Student: The target is a DUF1934 domain-containing protein from Bacillales.

Target sequence: MSEESIPVHVSMQTQVEQAGEQKRIAVSGYGEVVQKTESTYVTFTEELEDIGDVKTIIKIQSGGLTVLRNGAVSMRQVYTKGEETEGSYETPYAKFQTLAKTEDVKVQWYENSDLLGKLTFVYDLELQGQLAGHYEVEIKIKEEKQ

Starting minibinder: MSEADEALAELIMSLIDQSADEIRERIRKKVSDPEEQRRKLREALIGLMYDLRYAFGSHKLSPGVKELVEERIDELV

A model of the two together, with the target as the first chain:
Amino acid sequence: MSEESIPVHVSMQTQVEQAGEQKRIAVSGYGEVVQKTESTYVTFTEELEDIGDVKTIIKIQSGGLTVLRNGAVSMRQVYTKGEETEGSYETPYAKFQTLAKTEDVKVQWYENSDLLGKLTFVYDLELQGQLAGHYEVEIKIKEEKQ
Amino acid sequence: MSEADEALAELIMSLIDQSADEIRERIRKKVSDPEEQRRKLREALIGLMYDLRYAFGSHKLSPGVKELVEERIDELV
């Protein structure tokens, strides 16, 4: 299998429920996709107003995905359907322990389409043992063509 | 201010409360002047307040949330 990178545009929409309030957040960036034998890597840069740039790597494999972020903030979190997984969230000032309680993870790949893939994951997140919210994330990965 | 904003502010303040002593000690190791220590601690806790926005999926804090958290920060410094 080829391990060539495919240039992409990644759009991520997150529905957040926190203390009874619902919010929608949209982030996008350019990056690449590399498919390997048992995993796929999606890399892109998020340009976050007032926070700065964050480079995001999503490792996708059977059963779940891992999100790694580095930059203005740093985090590492595994999302595995039906499981509780520990992670970390770090800023220049402090480091916090996270816990993701993942309800669902769906990964769809498409052929013969500019929309290469769609990732969906649903979870509750705790920071230092306190409920931060309920999250429903949808990530669309589109091939970047010149 | 909404009930959701109050809950968010409390969560942010709790995380800041948990971090303040460690941040203060890191500053004290590098800075000897007490006035400068307080100024740098305030700057760090304000920075942490903003960086926590990303963790909670909120890129802007309402003025009410910001005011409550800043009042707590001023109590800590």

All structures and outcomes here are computed rather than measured, with each change judged from a predicted interface.

The first mutant is I23M, in the binder's first helix, where isoleucine rests against target Y93. What happens?

Tutor: Predicted affinity is lower. Methionine still reaches Y93, and binder S58 gains a hydrogen bond to target K23, so the contacts offer no clear explanation. The stiffer, branched isoleucine may fit the ring better. The starting sequence remains the working design.

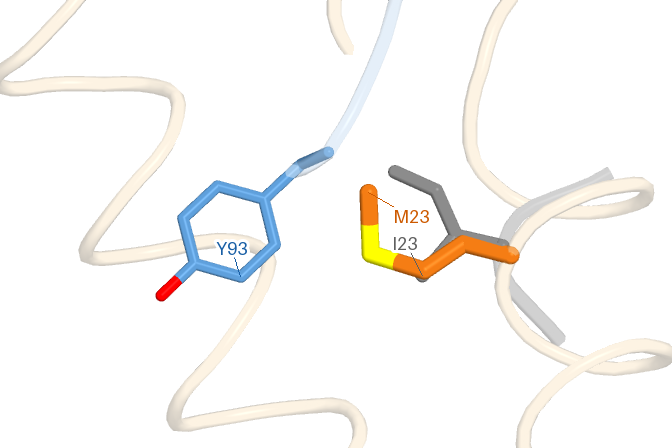
I23M beside target Y93, with the old side chain in gray, the new one in orange and target residues in blue. Dashes in these pictures mark polar contacts in a single prediction; the discussion ignores those that don't recur across predictions.

Student: Binder L15, on the same helix, lies against target F96, L127 and Q128. What about L15Q?

Tutor: Predicted binding is weaker. Glutamine keeps the L127 and Q128 contacts and hydrogen-bonds to target Q130, but loses F96. A polar amide is probably a poor exchange for leucine on this hydrophobic patch.

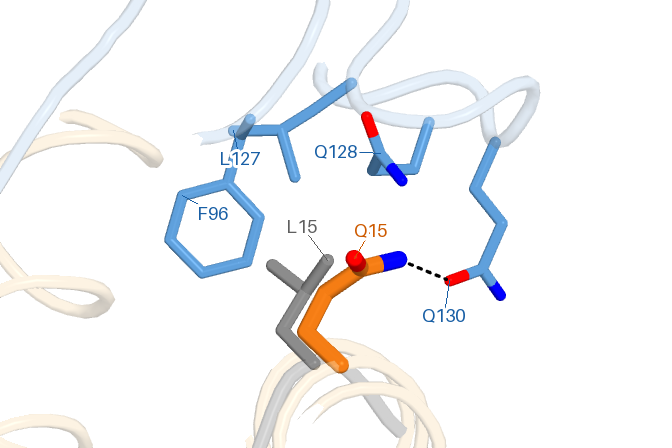
L15Q with target F96, L127, Q128 and Q130.

Student: In the second helix, binder L48 nestles among target T91, Y93, A94 and F96. How does L48Y fare?

Tutor: It is computed to be unfavorable. Tyrosine touches the first three but not F96, and binder F56 loses contact with target A132. The larger, flat ring seems less suited to this space, despite new hydrogen bonds elsewhere.

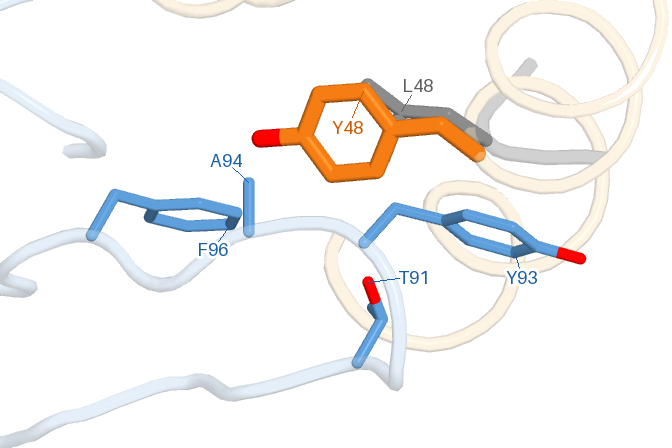
L48Y among target T91, Y93, A94 and F96.

Student: G57, in a binder loop, only grazes target I25. What does G57D do?

Tutor: Predicted affinity is about the same. Aspartate sits against I25 and makes a backbone hydrogen bond to target K23, while binder L11 loses target A132. Gains and losses may cancel, and the working design keeps glycine.

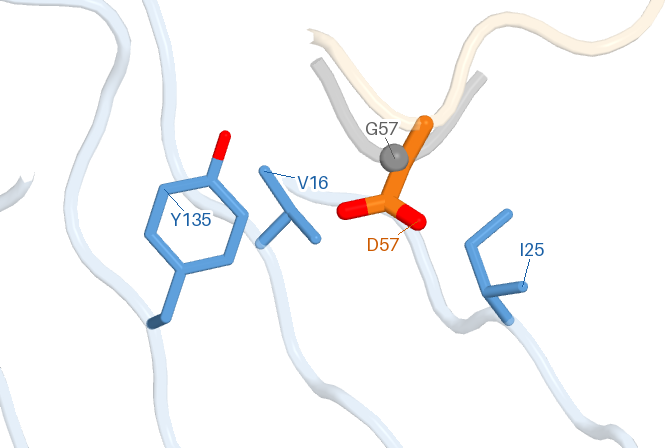
G57D near target V16, I25 and Y135.

Student: Back to binder L15 and its contacts with target F96, L127 and Q128. What happens with L15I?

Tutor: Predicted affinity decreases. Isoleucine touches the same residues, although binder L48 loses target A94. Branching closer to the backbone may disturb the local fit. Together with L15Q, this suggests that leucine's shape matters as well as its hydrophobicity.

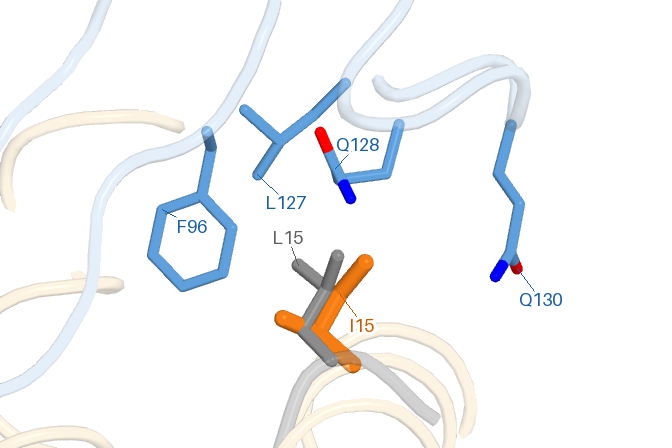
L15I with target F96, L127, Q128 and Q130.

Student: Binder R26, in the first helix, hydrogen-bonds to the backbone of target Y93. And R26H?

Tutor: That change is predicted to destabilize the complex. Histidine makes no lasting contact with the target, probably because it cannot span the distance that arginine does.

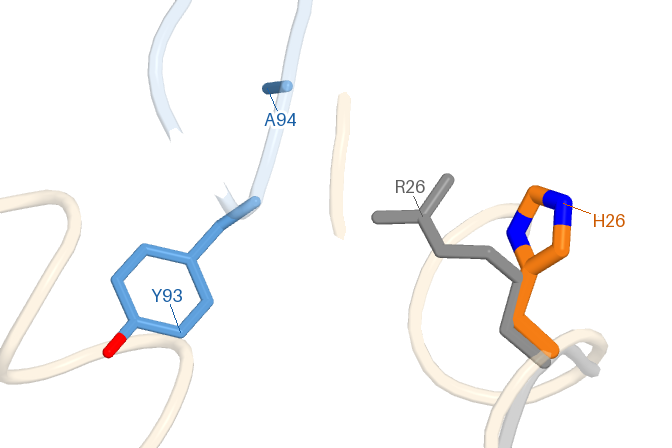
R26H near target Y93 and A94.

Student: Binder A55, in the second helix, touches target Y89 and makes a backbone hydrogen bond to it. What comes of A55K?

Tutor: Predicted binding is weaker. Lysine lies against target Y89 and L125, and its backbone bonds to target Y135 instead. Neighboring binder Y54 loses its contact with Y89, so the long, charged side chain may crowd a largely hydrophobic spot.

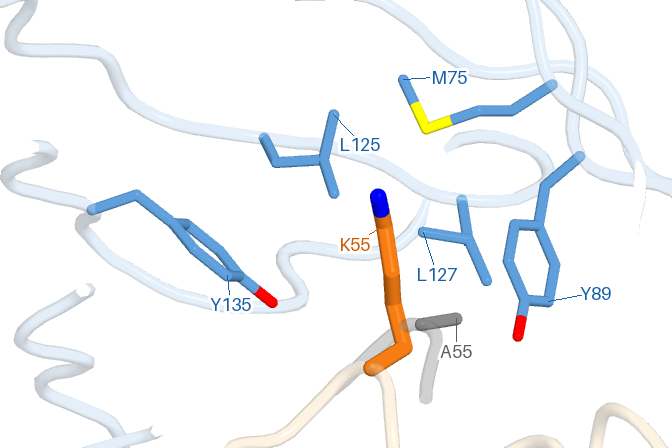
A55K among target M75, Y89, L125, L127 and Y135.

Student: Next door, binder F56 leans on target L127 and A132. What is the effect of F56I?

Tutor: Predicted affinity increases, and this mutant becomes the working design. Those side-chain contacts drop out in this model, but the backbone at 56 now hydrogen-bonds to target Q18 and Y135, and binder S58 bonds to target K23. The smaller side chain may let the helix end settle closer, outweighing losses that include the bond from binder A55 to target Y89.

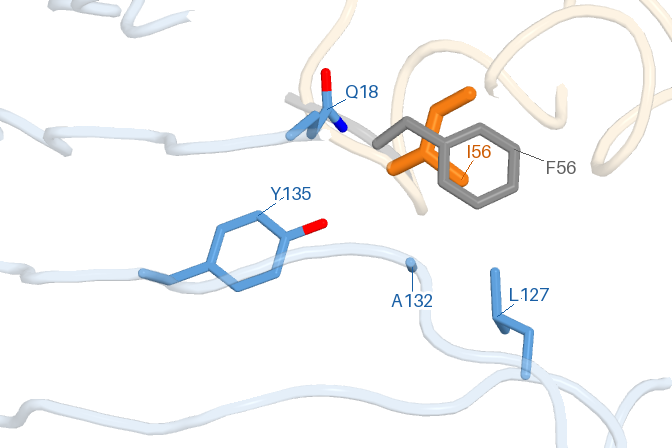
F56I with target Q18, L127, A132 and Y135.

Student: With F56I in place, what does I23K do at the binder isoleucine that meets target Y93?

Tutor: Predicted affinity is much lower. Lysine touches Y93 and hydrogen-bonds to its backbone, but binder R26 loses its own bond there, and binder L11 loses target Q130. Lysine may displace the like-charged arginine and, as with methionine, it lacks isoleucine's branched shape.

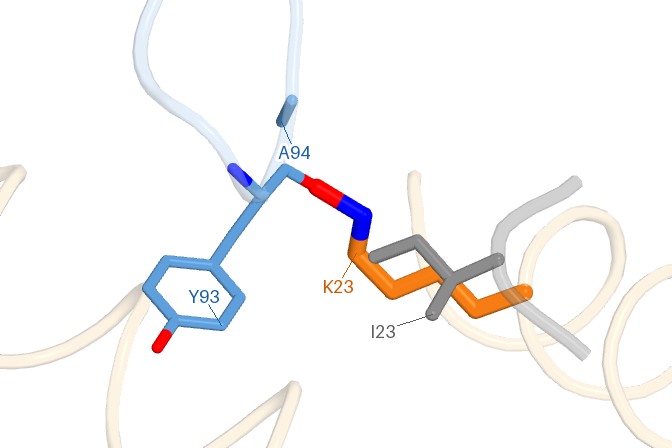
I23K beside target Y93 and A94.

Student: Binder L61 is a loop residue with no consistent target contact. How does L61D turn out?

Tutor: It is computed to be favorable and joins F56I in the working design. Aspartate lies against target K23, where a negative charge plausibly suits the lysine, though no salt bridge is seen. Binder S2, L8 and Y50 also gain contacts with target E21, Q18 and D50, respectively, while binder R53 loses its salt bridge to D50 and binder S58 its bond to K23. Some of the benefit may therefore come from a wider adjustment.

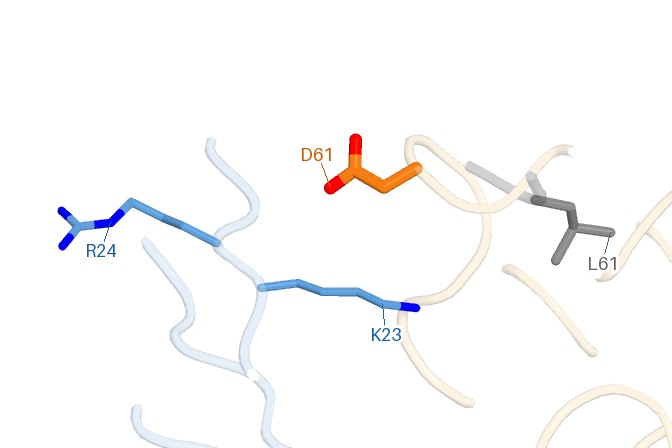
L61D near target K23 and R24, with the old binder laid onto the new pose.

Student: Binder E3, early in the first helix, has no regular partner on the target. What about E3A?

Tutor: Predicted binding is essentially unchanged. Alanine finds no partner either, and the working design keeps E3.

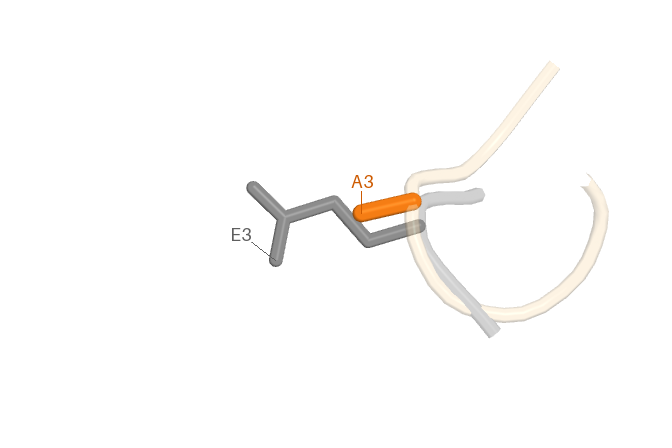
E3A, with no target residue close enough to be drawn.

Student: Its neighbor A4 touches target A19 and E21. What does A4S do?

Tutor: Predicted affinity stays about level, so the change is not kept. Serine holds both contacts, presumably because it is nearly as small, although binder S2 loses its hydrogen bond to E21.

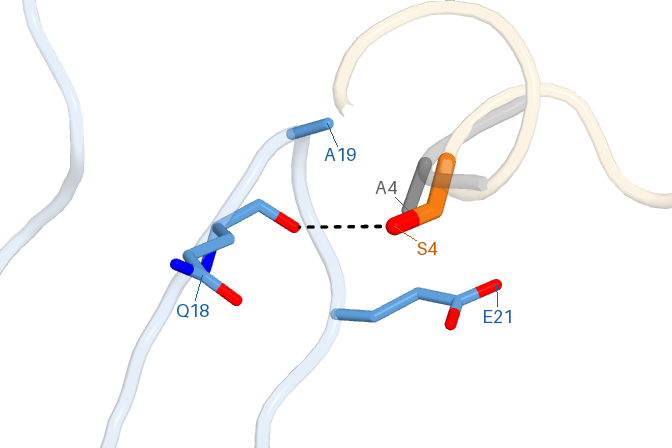
A4S with target Q18, A19 and E21.

Student: In the working design, loop residue K60 hydrogen-bonds to the backbone of target A26. And K60L?

Tutor: The change is predicted to destabilize the complex. Leucine has no persistent target contact, and its side chain cannot donate a hydrogen bond, which likely explains the cost.

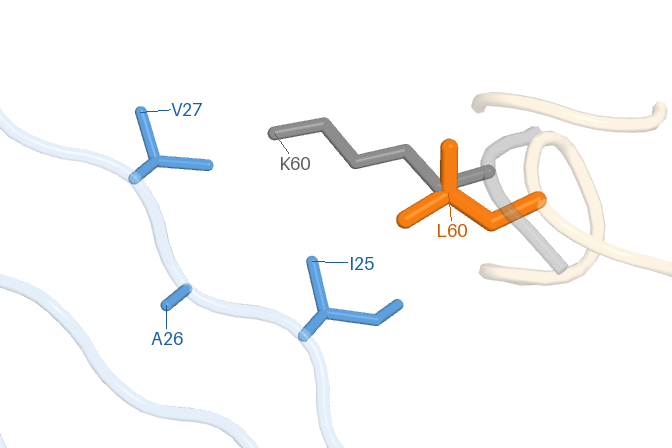
K60L near target I25, A26 and V27.

Student: Now Q18A/G47A. Binder Q18, in the first helix, hydrogen-bonds to target Q128, and binder G47, in the second, just brushes target Y93. What is the result?

Tutor: The pair is computed to be roughly neutral and is not carried forward. Binder A18 has no steady contact, while A47 settles against Y93 and binder L48 loses that ring. The changes may offset each other, or each may matter little.

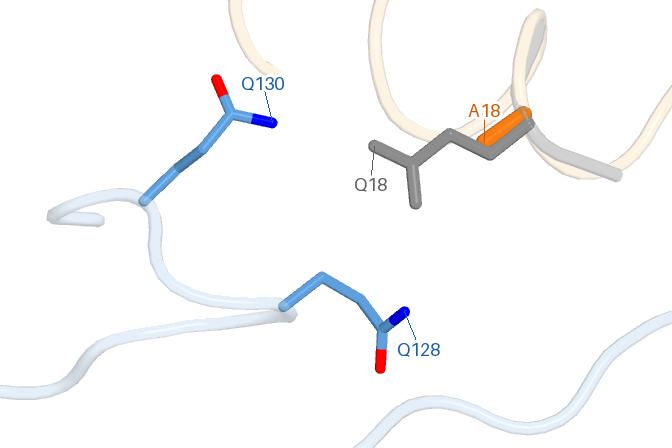
Q18A near target Q128 and Q130.

Student: What about A4S/G57D? Binder A4 contacts target A19 and E21, while binder G57 now lightly touches target Q18 and I25.

Tutor: Predicted affinity decreases. Serine keeps only E21, and aspartate meets target Y135 and makes a backbone hydrogen bond to target K23. Binder S2 loses its bond to E21, and binder H59 loses I25. Each change alone is about neutral, but that G57D mutant lacks F56I and L61D. The cause could be the pairing or the altered loop, where binder D57 and D61 might repel each other.

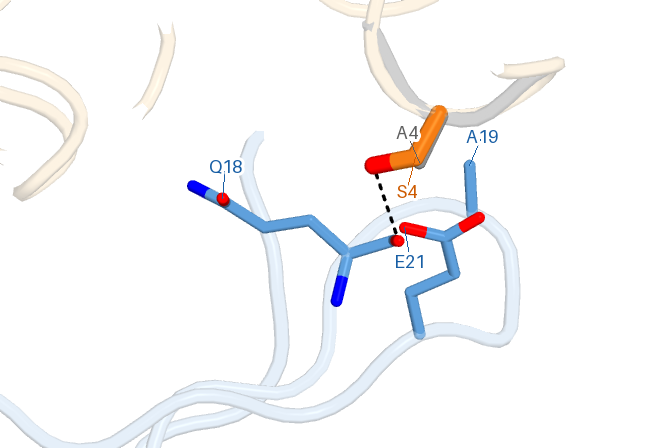
The A4S change of A4S/G57D, with target Q18, A19 and E21.

Student: In the binder loop, S58 skims target K23, and K60 bonds to the backbone of target A26. How does S58Y/K60W do?

Tutor: Predicted binding is weaker. Tyrosine rests on K23, but tryptophan finds no stable contact, and binder L48 loses target T91. Losing the K60 hydrogen bond would fit with K60L, though the tyrosine could also contribute.

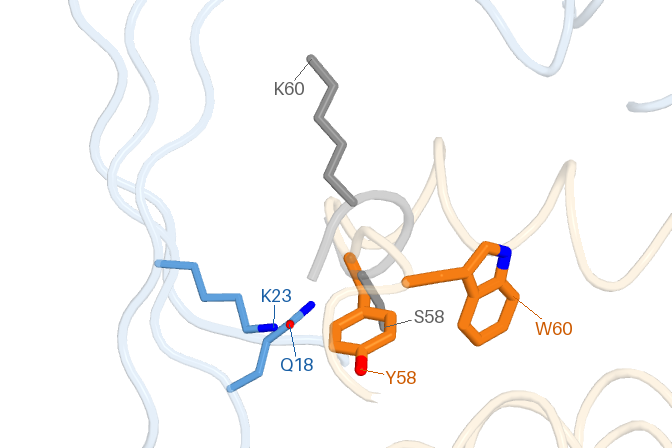
S58Y/K60W near target Q18 and K23, with the old binder laid onto the new pose.

Student: Binder L8, in the first helix, presses on target Q18, while binder I46, in the second, has no steady target contact. What happens with L8A/I46V?

Tutor: Predicted affinity is higher, and both changes enter the working design. Alanine only grazes target Q18, and valine stays off the interface. Binder A4 now reaches target Q18, and binder E3 makes a backbone hydrogen bond to target E21, although this brings like charges together. The binder's own Q18 loses its bond to target Q128. Less bulk at position 8 may let the start of the helix approach, but neither change is tested alone.

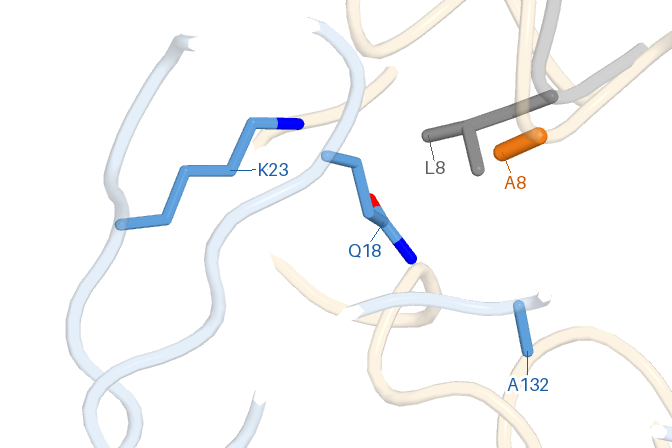
L8A with target Q18, K23 and A132.

Student: Binder A7, in the first helix, makes only glancing contact with target A19. What about A7G?

Tutor: Predicted affinity hardly moves, and alanine stays. Glycine has no steady contact. Binder A4 loses a backbone hydrogen bond to target E21, but the charge of binder E3 is no longer close to that glutamate, which may compensate.

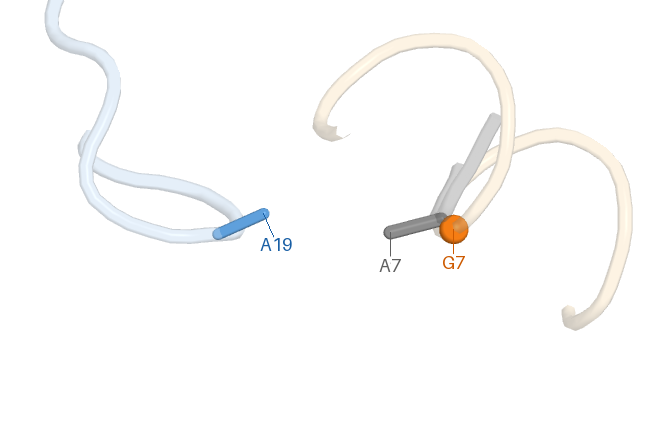
A7G near target A19.

Student: And E3I? Binder E3 now has both a backbone hydrogen bond to target E21 and a like charge beside it.

Tutor: There is no appreciable change in predicted binding, so E3 remains. Isoleucine only brushes target A19 and E21. Any relief from charge repulsion may be balanced by the lost hydrogen bond.

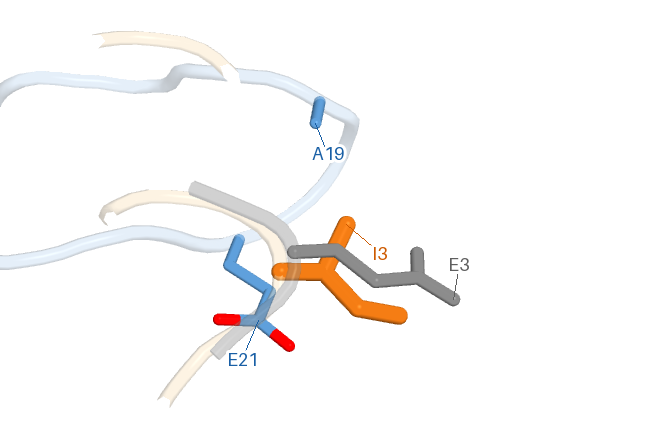
E3I near target A19 and E21.

Student: Which design comes out best overall?

Tutor: The one carrying L8A/I46V/F56I/L61D. Its predicted binding is much stronger than that of the starting design, and its interface is modelled with confidence.

Final sequence: MSEADEAAAELIMSLIDQSADEIRERIRKKVSDPEEQRRKLREALVGLMYDLRYAIGSHKDSPGVKELVEERIDELV

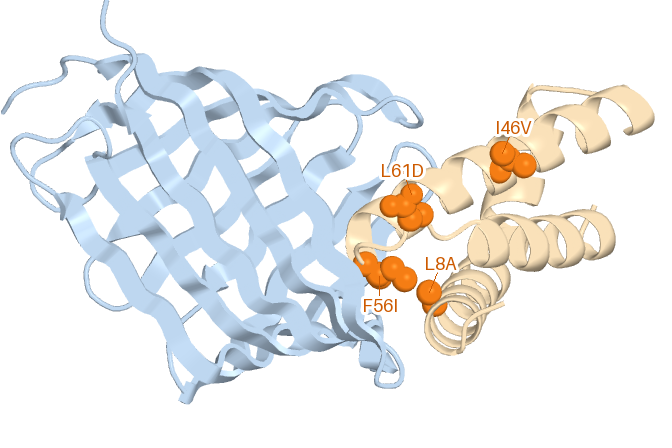
The whole final complex, with the target in pale blue, the binder in pale orange and side chains that differ from the start as orange spheres.

Student: What does this target want from a binder?

Tutor: The predictions favor closely fitted aliphatic side chains on the target surface around Y93, F96 and L127. On the binder, that means leucine at 15 and 48 and isoleucine at 23, with arginine at 26 to reach the backbone of target Y93. Binder Y54 hydrogen-bonds to target E46 and R69, binder R53 pairs with target D50, and binder L11, S14, A44, D51 and L52 add further contacts. These positions are never varied, so their preferences are unknown.

At the end of the binder's second helix, the predictions favor a small residue at 55 and isoleucine over phenylalanine at 56. In the final model, I56 touches target L127 and A132 while its backbone bonds to target Q18 and Y135. In the binder loop, lysine at 60 and aspartate at 61 are each preferred to leucine, although neither shows a steady contact in the final model. Smaller residues at 8 and 46 are favored as a pair, while 3, 4 and 7 tolerate the single changes tried.

The predictions argue most strongly against lysine at binder position 23. They also disfavor methionine there, glutamine or isoleucine at 15, histidine at 26, tyrosine at 48, lysine at 55, and the pairs A4S/G57D and S58Y/K60W. Several of these mutants gain hydrogen bonds and still have lower predicted affinity, so a new bond has to be weighed against the fit it disturbs.